# Shaping a nanobody against the toxin RelG

Our target is RelG, a toxin from Actinomycetes, and our binder is a nanobody.

Target sequence: MTSNEPYQVRFQSAARRAISQRLPESVAAAVLEFCAGTLAANPYRVGRCLFGPLTGCHGARRGTYRIIYRIEENTHTVHVLDVDHRADIYRSS

Starting nanobody: DVQLQESGGGLVQAGGSLRLSCAASGSLDDFDLVGWWRQAPGKEREFVARIDSSGSIALADSVKGRFTISIDSAENTLALQMNRLKPEDTAVYYCFAFGVDLYWGQGTQVTVSS

Structure prediction before any mutation:
């Protein structure tokens, strides 16, 4: 499969809830821009493999947010599993 | 797949108005968010406005009081009414629809002359 074509990006329930409901509007917009842009273009370059409980996933840290995703080469698809806002002051409490 | 097509862009004098429209090939009611982004030359794309599935609206601070977003469910179109335009609003405006998938239109140019 050629790697020059953008990947299709699909969002699982946790990511959808984060983007549509939980994240601040500017963060949600930045996440979607990243997903449609550089993540779709090269998901191997924008993040790194994760290990332990997240084995098989990749993580991309972009400014104030982190994106957890899995790459499915058979369908040329990136599955965005979760999006977390790094502003831990609000969330870690 | 859903296709999104923007229209209504153009050149307008500062203080003027434009109405952008976005036609969708699939039901806009099926998405978690529908809305508008814009990108000015040499800048990153920025959020403009969106409507969620409950009808709740959010607007960027820079456009509050000037822009209005709406859905026409019968025509299956998303609209952005832009009033009191400023040169800073000059950008390519993109319609987007987000759910399981994320779809973008190809954009429509808005140019606001001083």
């Amino acid at each position: 499969m050629t790697s020059n074509e953008p990947y299709q990006v699909r969002f699982q329930s946790a990511a959808r809830r984060a983007i549509s409901q939980r994240l601040p509007e500017s963060v949600a917009a930045a996440v979607l821009e990243f997903c449609a842009g550089t993540l779709a273009a090269n998901p191997y370059r924008v993040g790194r493999c994760l290990f332990g409980p997240l084995t098989g996933c990749h993580g991309a840290r972009r400014g104030t947010y982190r994106i957890i995703y899995r790459i499915e080469e058979n369908t040329h698809t990136v599955h965005v599993l979760d999006v977390d806002h790094r502003a831990d002051i609000y969330r870690s409490s | 797949d859903v296709q999104l097509q923007e229209s209504g862009g153009g050149l307008v004098q500062a203080g003027g108005s434009l109405r952008l429209s976005c036609a969708a090939s699939g039901s806009l009611d099926d998405f978690d968010l529908v809305g508008w982004w814009r990108q000015a030359p040499g800048k990153e794309r920025e959020f403009v406005a969106r409507i969620d599935s409950s009808g709740s609206i959010a607007l960027a601070d820079s456009v509050k009081g000037r822009f209005t977003i709406s859905i026409d469910s019968a025509e299956n179109t998303l609209a952005l009414q832009m009033n009191r335009l400023k040169p800073e609003d000059t950008a390519v405006y993109y319609c987007f629809a987000f759910g399981v998938d994320l779809y973008w239109g190809q954009g429509t140019q808005v140019t606001v002359s001083s």

The site on RelG combines a strand, Gln8 to Phe11, with a helical surface running from Arg16 to Ala36. We number each chain sequentially, without an antibody numbering scheme, and every change is in the binder. All structures and effects here come from computation, with nothing measured in the laboratory.

## Trial 1: Position 99

We put arginine in place of Gly99, a CDR3 residue that only grazes the target's Phe11 and Arg16. The predicted effect is strongly negative. Arg99 lies against target Arg16 and forms a backbone hydrogen bond to it, but it also brings like charges together. Repulsion may contribute, as may the loss of glycine's small size and flexibility.

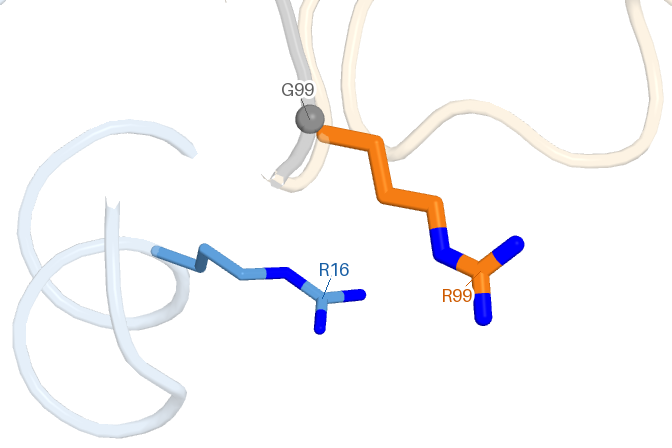
Arginine in place of Gly99 near target Arg16, with the old side chain gray, the new one orange and target residues blue. Throughout, dashed lines are the polar contacts of just the one model drawn; a bond that most other predictions lack is treated as absent in the text.

## Trial 2: Positions 32, 96 and 99

Here we have tyrosine in place of Asp32, valine in place of Phe96 and arginine in place of Gly99. Asp32, in CDR1, forms a salt bridge with target Arg16; Phe96 has no steady contact, and Gly99 very little. Together they have a large negative predicted effect. No reliable pose emerges, so we cannot read new contacts, though Arg99 is already unfavorable alone.

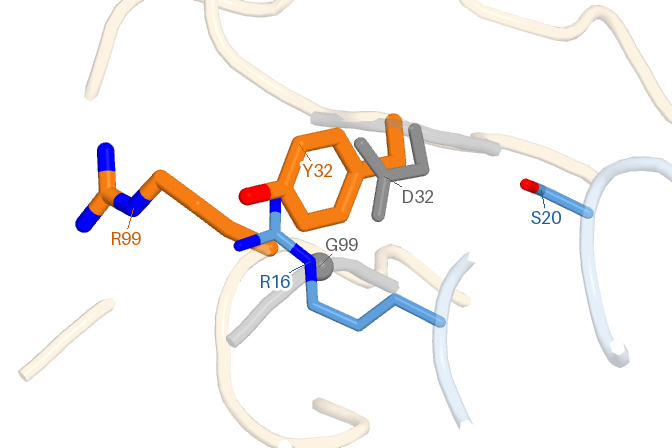
Tyrosine in place of Asp32 and arginine in place of Gly99, overlaid on the earlier pose near target Arg16 and Ser20.

## Trial 3: Position 50

In CDR2, we try isoleucine in place of Arg50, which forms a salt bridge with the target's Glu25. The predicted effect is negative. Ile50 still touches Glu25, and the binder's Trp37 and Phe47 gain contacts with target Ala36 and Ser26, respectively. These apparently cannot replace arginine's long, charged side chain.

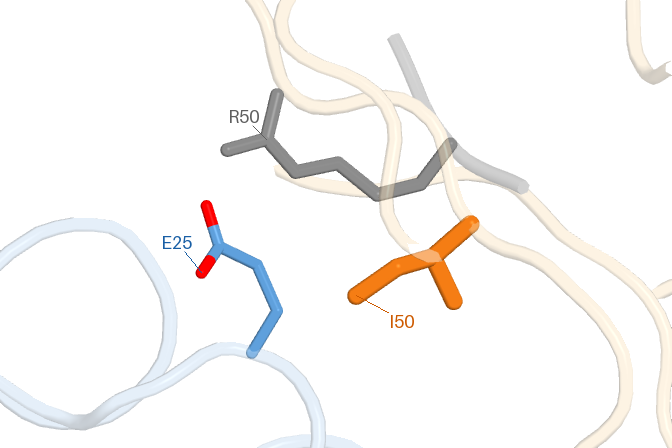
Isoleucine in place of Arg50, beside target Glu25.

## Trial 4: Positions 50 and 99

Now take asparagine in place of Arg50, the partner of target Glu25, and tryptophan in place of Gly99, which skims target Phe11 and Arg16. The pair's predicted effect is strongly negative, and the pose is too uncertain to interpret. Lost charge pairing and added bulk are both plausible causes. The starting design remains the running best.

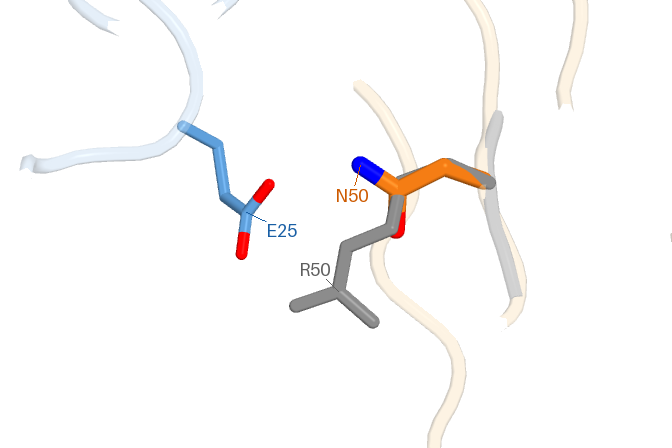
Asparagine in place of Arg50, overlaid on the earlier pose near target Glu25.

## Trial 5: Positions 100 and 102

In CDR3, we put serine in place of Val100 and methionine in place of Leu102. Val100 touches target Arg16 and shares a backbone hydrogen bond with target Phe11, while Leu102 rests on the target's Leu32 and Ala36. The predicted effect is positive, and both changes enter the running best.

Ser100 keeps the backbone bond and adds a hydrogen bond to target Arg10. Met102 keeps leucine's contacts and also reaches the target's Val9, Phe11 and Cys35, while binder Phe96 now meets target Leu32. Flexible methionine seems to suit this hydrophobic patch, although the credit cannot be divided.

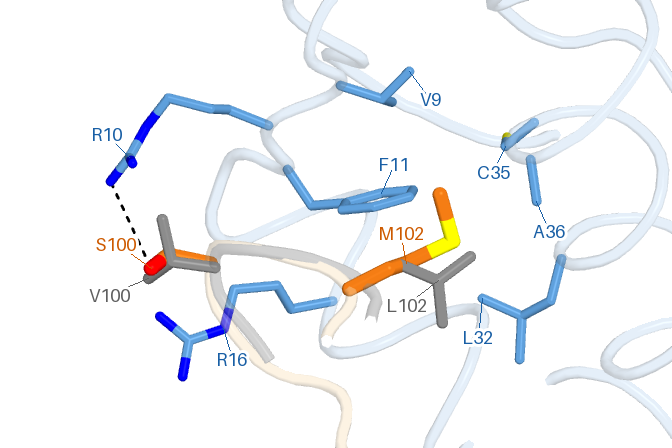
Methionine in place of Leu102 and serine in place of Val100, with target Val9, Arg10, Phe11, Leu32, Cys35 and Ala36.

## Trial 6: Positions 33, 57 and 100

We combine lysine in place of Leu33, valine in place of Ile57 and aspartate in place of Ser100. Leu33 rests on target Ser20, Ile57 has no steady contact, and Ser100 bonds to target Arg10 and Phe11. The predicted effect is sharply negative. Yet Lys33 forms a salt bridge with target Glu25 and a hydrogen bond to target Ile19's backbone, and Asp100 pairs with target Arg10. These attractive-looking contacts do not explain the result.

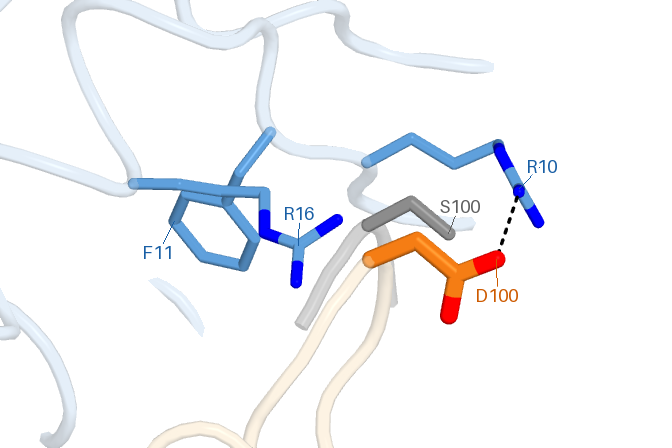
Aspartate in place of Ser100, with target Arg10, Phe11 and Arg16.

## Trial 7: Position 101

Consider tyrosine in place of Asp101, which lies against target Arg10 and forms a salt bridge with it. This has a positive predicted effect and is carried forward. Tyr101 lies along the target's Gln8, Val9 and Arg10. Binder Ser100 gains a hydrogen bond to target Arg16, while binder Trp104 leaves target Ala36. Covering the strand is apparently worth more than this exposed charge pair.

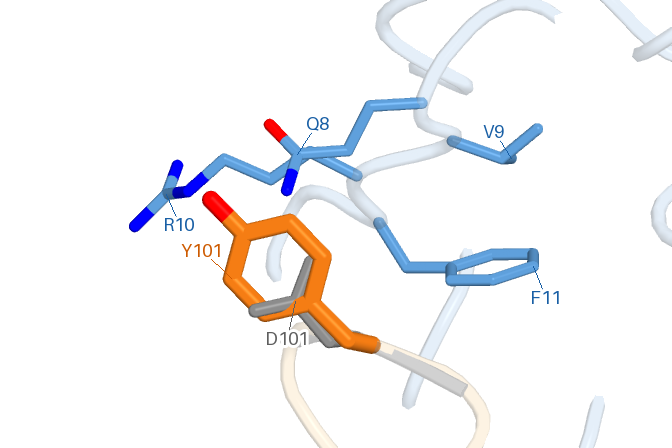
Tyrosine in place of Asp101, with target Gln8, Val9, Arg10 and Phe11.

## Trial 8: Positions 33 and 96

Next comes glycine in place of Leu33, which touches target Ser20, and tyrosine in place of Phe96, which touches target Leu32. Their predicted effect is strongly negative. Neither new residue holds a steady contact, and binder Met102 loses target Cys35. Glycine removes a side chain and tyrosine adds a hydroxyl near a hydrophobic surface; either could loosen the fit.

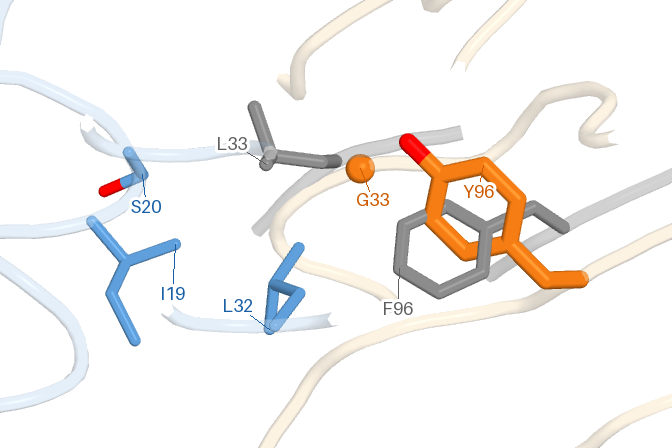
Glycine in place of Leu33 and tyrosine in place of Phe96, with target Ile19, Ser20 and Leu32.

## Trial 9: Positions 98, 100 and 101

We try glutamate in place of Phe98, alanine in place of Ser100 and threonine in place of Tyr101. On the target, Phe98 touches Phe11, Arg16, Ile19 and Leu32, Ser100 bonds to Phe11 and Arg16, and Tyr101 covers Gln8 to Arg10. We see a large negative predicted effect.

Glu98 retains only target Phe11, and Ala100 only its backbone bond. Thr101 touches target Arg10 and bonds to target Val9's backbone. A charge in the hydrophobic cluster is a likely cost, though it is not tested alone.

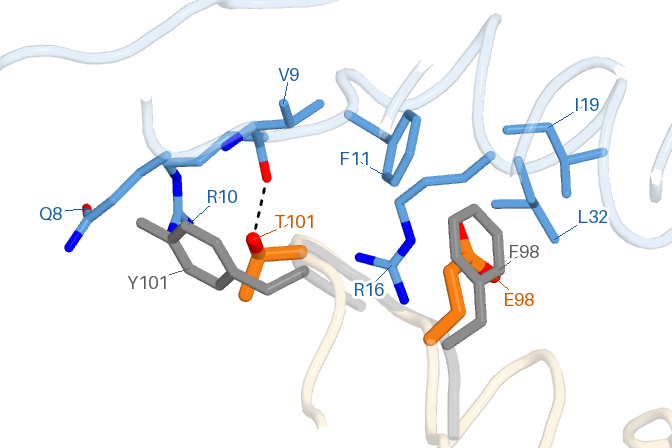
Glutamate in place of Phe98 and threonine in place of Tyr101, with target Gln8 to Phe11, Arg16, Ile19 and Leu32.

## Trial 10: Position 101

What about leucine in place of Tyr101, the ring covering the target's Gln8, Val9 and Arg10? The predicted effect is essentially neutral, and the running best keeps tyrosine. Leu101 still touches target Gln8 and Arg10, though binder Ser100 loses its bond to target Arg16. A sizable nonpolar surface seems sufficient here, aromatic or not.

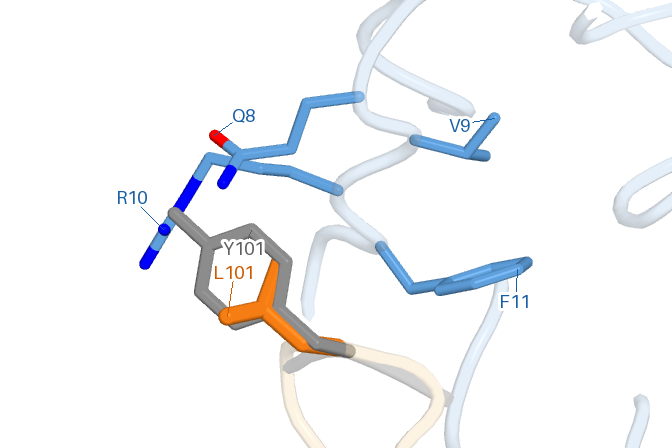
Leucine in place of Tyr101, with target Gln8, Val9, Arg10 and Phe11.

## Trial 11: Positions 50 and 96

We put lysine in place of Arg50, which pairs with target Glu25, and tyrosine in place of Phe96, which contacts target Leu32. The predicted effect is heavily negative. Lys50 touches Glu25 without a salt bridge, Tyr96 only brushes Leu32, and binder Met102 loses the target's Phe11, Cys35 and Ala36. Both trials with Tyr96 disturb Met102, suggesting that these positions depend on each other.

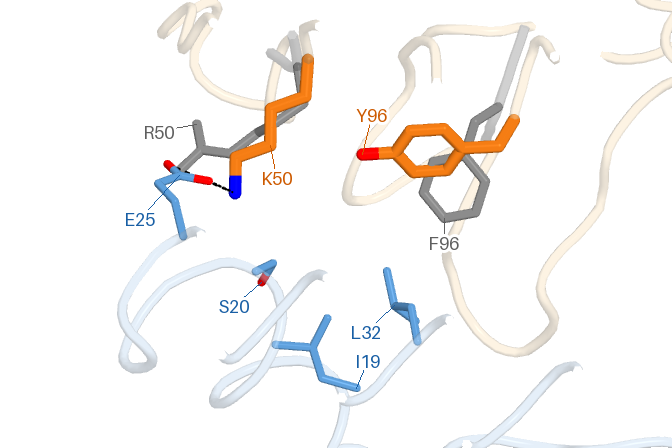
Lysine in place of Arg50 and tyrosine in place of Phe96, with target Ile19, Ser20, Glu25 and Leu32.

## Trial 12: Positions 52, 58 and 100

This trial has serine in place of Asp52, serine in place of Ala58 and glutamate in place of Ser100. On the target, Asp52 grazes Ser20, Ala58 touches Glu25, and Ser100 bonds to Phe11 and Arg16. The predicted effect is positive, so all three join the running best.

The CDR2 serines keep their predecessors' contacts. Glu100 preserves the backbone bond and lies along target Arg10, forming a salt bridge. Binder Arg50 now rests against target Glu25 and bonds to target Ile19's backbone. Glutamate's reach may help, but Asp100 also formed that bridge in an unfavorable combination, so the bridge alone guarantees nothing.

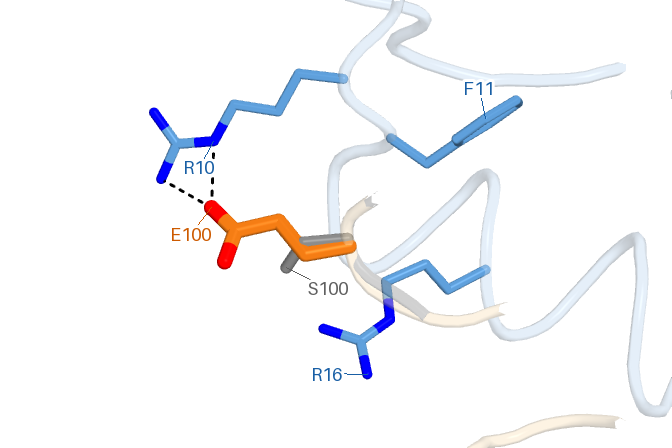
Glutamate in place of Ser100, with target Arg10, Phe11 and Arg16.

## Trial 13: Positions 50, 58 and 102

Take tyrosine in place of Arg50, arginine in place of Ser58 and glutamate in place of Met102. Both CDR2 residues touch target Glu25, Arg50 also bonds to target Ile19, and Met102 spans the hydrophobic patch. The predicted effect is strongly negative.

Arg58 forms a salt bridge with target Glu25, but Tyr50 has no steady contact. Glu102 bonds to target Ala36's backbone while losing target Val9 and Cys35. Burying its charge is probably costly, as is losing Arg50.

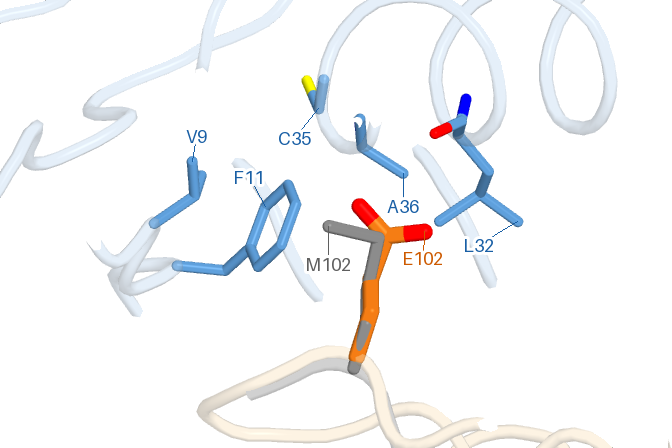
Glutamate in place of Met102, with target Val9, Phe11, Leu32, Cys35 and Ala36.

## Trial 14: Positions 96 and 101

We pair methionine in place of Phe96, the neighbor of target Leu32, with histidine in place of Tyr101, which covers the target strand. A large negative predicted effect follows. Met96 hardly reaches Leu32, His101 touches only target Arg10, and binder Met102 loses target Val9. Thinner coverage of both helix and strand is the likely reason.

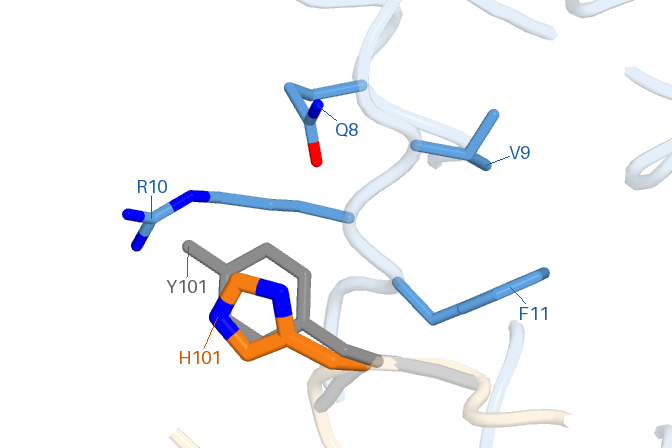
Histidine in place of Tyr101, with target Gln8, Val9, Arg10 and Phe11.

## Trial 15: Positions 98 and 102

Here we use leucine in place of Phe98 and valine in place of Met102, the residues that cover the target's Phe11, Leu32 and their neighbors. The predicted effect is strongly negative. Leu98 keeps only target Phe11 and Ile19, Val102 keeps only Phe11, and binder Phe96 loses target Leu32. These smaller side chains, though hydrophobic, apparently leave the surface underfilled.

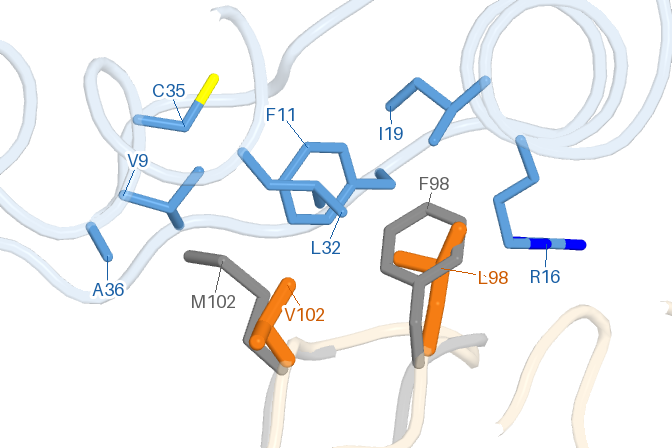
Leucine in place of Phe98 and valine in place of Met102, with target Val9, Phe11, Arg16, Ile19, Leu32, Cys35 and Ala36.

## Trial 16: Position 98

We put isoleucine in place of Phe98, whose ring meets the target's Phe11, Arg16, Ile19 and Leu32. This change alone has a large negative predicted effect. Ile98 loses target Arg16 and Ile19, and binder Tyr101 slips off target Val9. New backbone hydrogen bonds from binder Gly99 and Met102 do not compensate. The ring's breadth probably lets it span strand and helices at once.

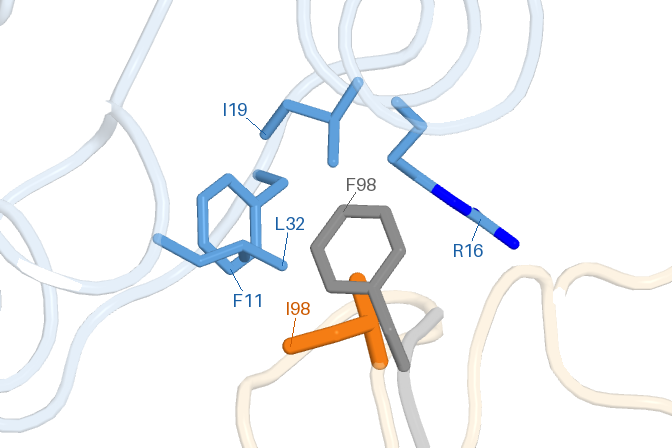
Isoleucine in place of Phe98, with target Phe11, Arg16, Ile19 and Leu32.

## The overall best design

The design from trial 12 is the overall best, carrying Ser52, Ser58, Glu100, Tyr101 and Met102. Its predicted improvement over the start is large and its modelled interface is confident, although binder Glu44 sits near the like charge of target Glu33.

Final nanobody: DVQLQESGGGLVQAGGSLRLSCAASGSLDDFDLVGWWRQAPGKEREFVARISSSGSISLADSVKGRFTISIDSAENTLALQMNRLKPEDTAVYYCFAFGEYMYWGQGTQVTVSS

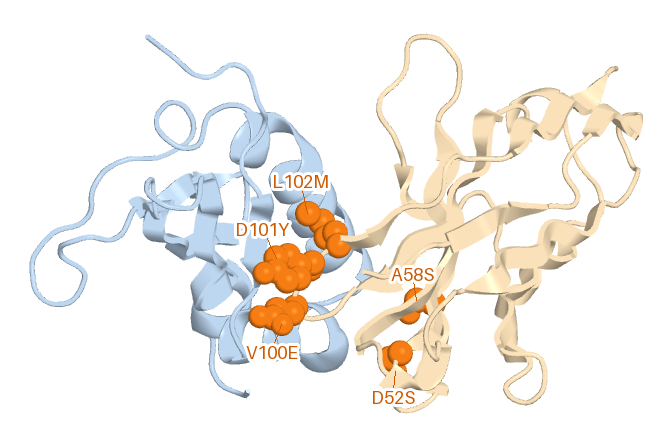
The final complex, with the target pale blue, the binder pale orange and side chains that differ from the start as orange spheres.

## What RelG wants from a binder

The predictions favor a well-filled hydrophobic center around the target's Phe11 and Leu32. The binder supplies a broad ring at Phe98 and a long, flexible chain at Met102, supported by Phe96 and the framework's Trp37 and Phe47.

Along the target strand, they favor tyrosine or leucine at binder position 101 and a backbone hydrogen bond from position 100, where glutamate also pairs with target Arg10. Around the edge, they favor keeping Arg50 by target Glu25, Asp32 by target Arg16 and Leu33 on target Ser20, though the last two are only tested in combinations.

The predictions argue against bulk at binder position 99, smaller or charged residues at 98 and 102, and, less directly, replacing Phe96. Above all, they do not reward new polar contacts that come at the expense of hydrophobic fit.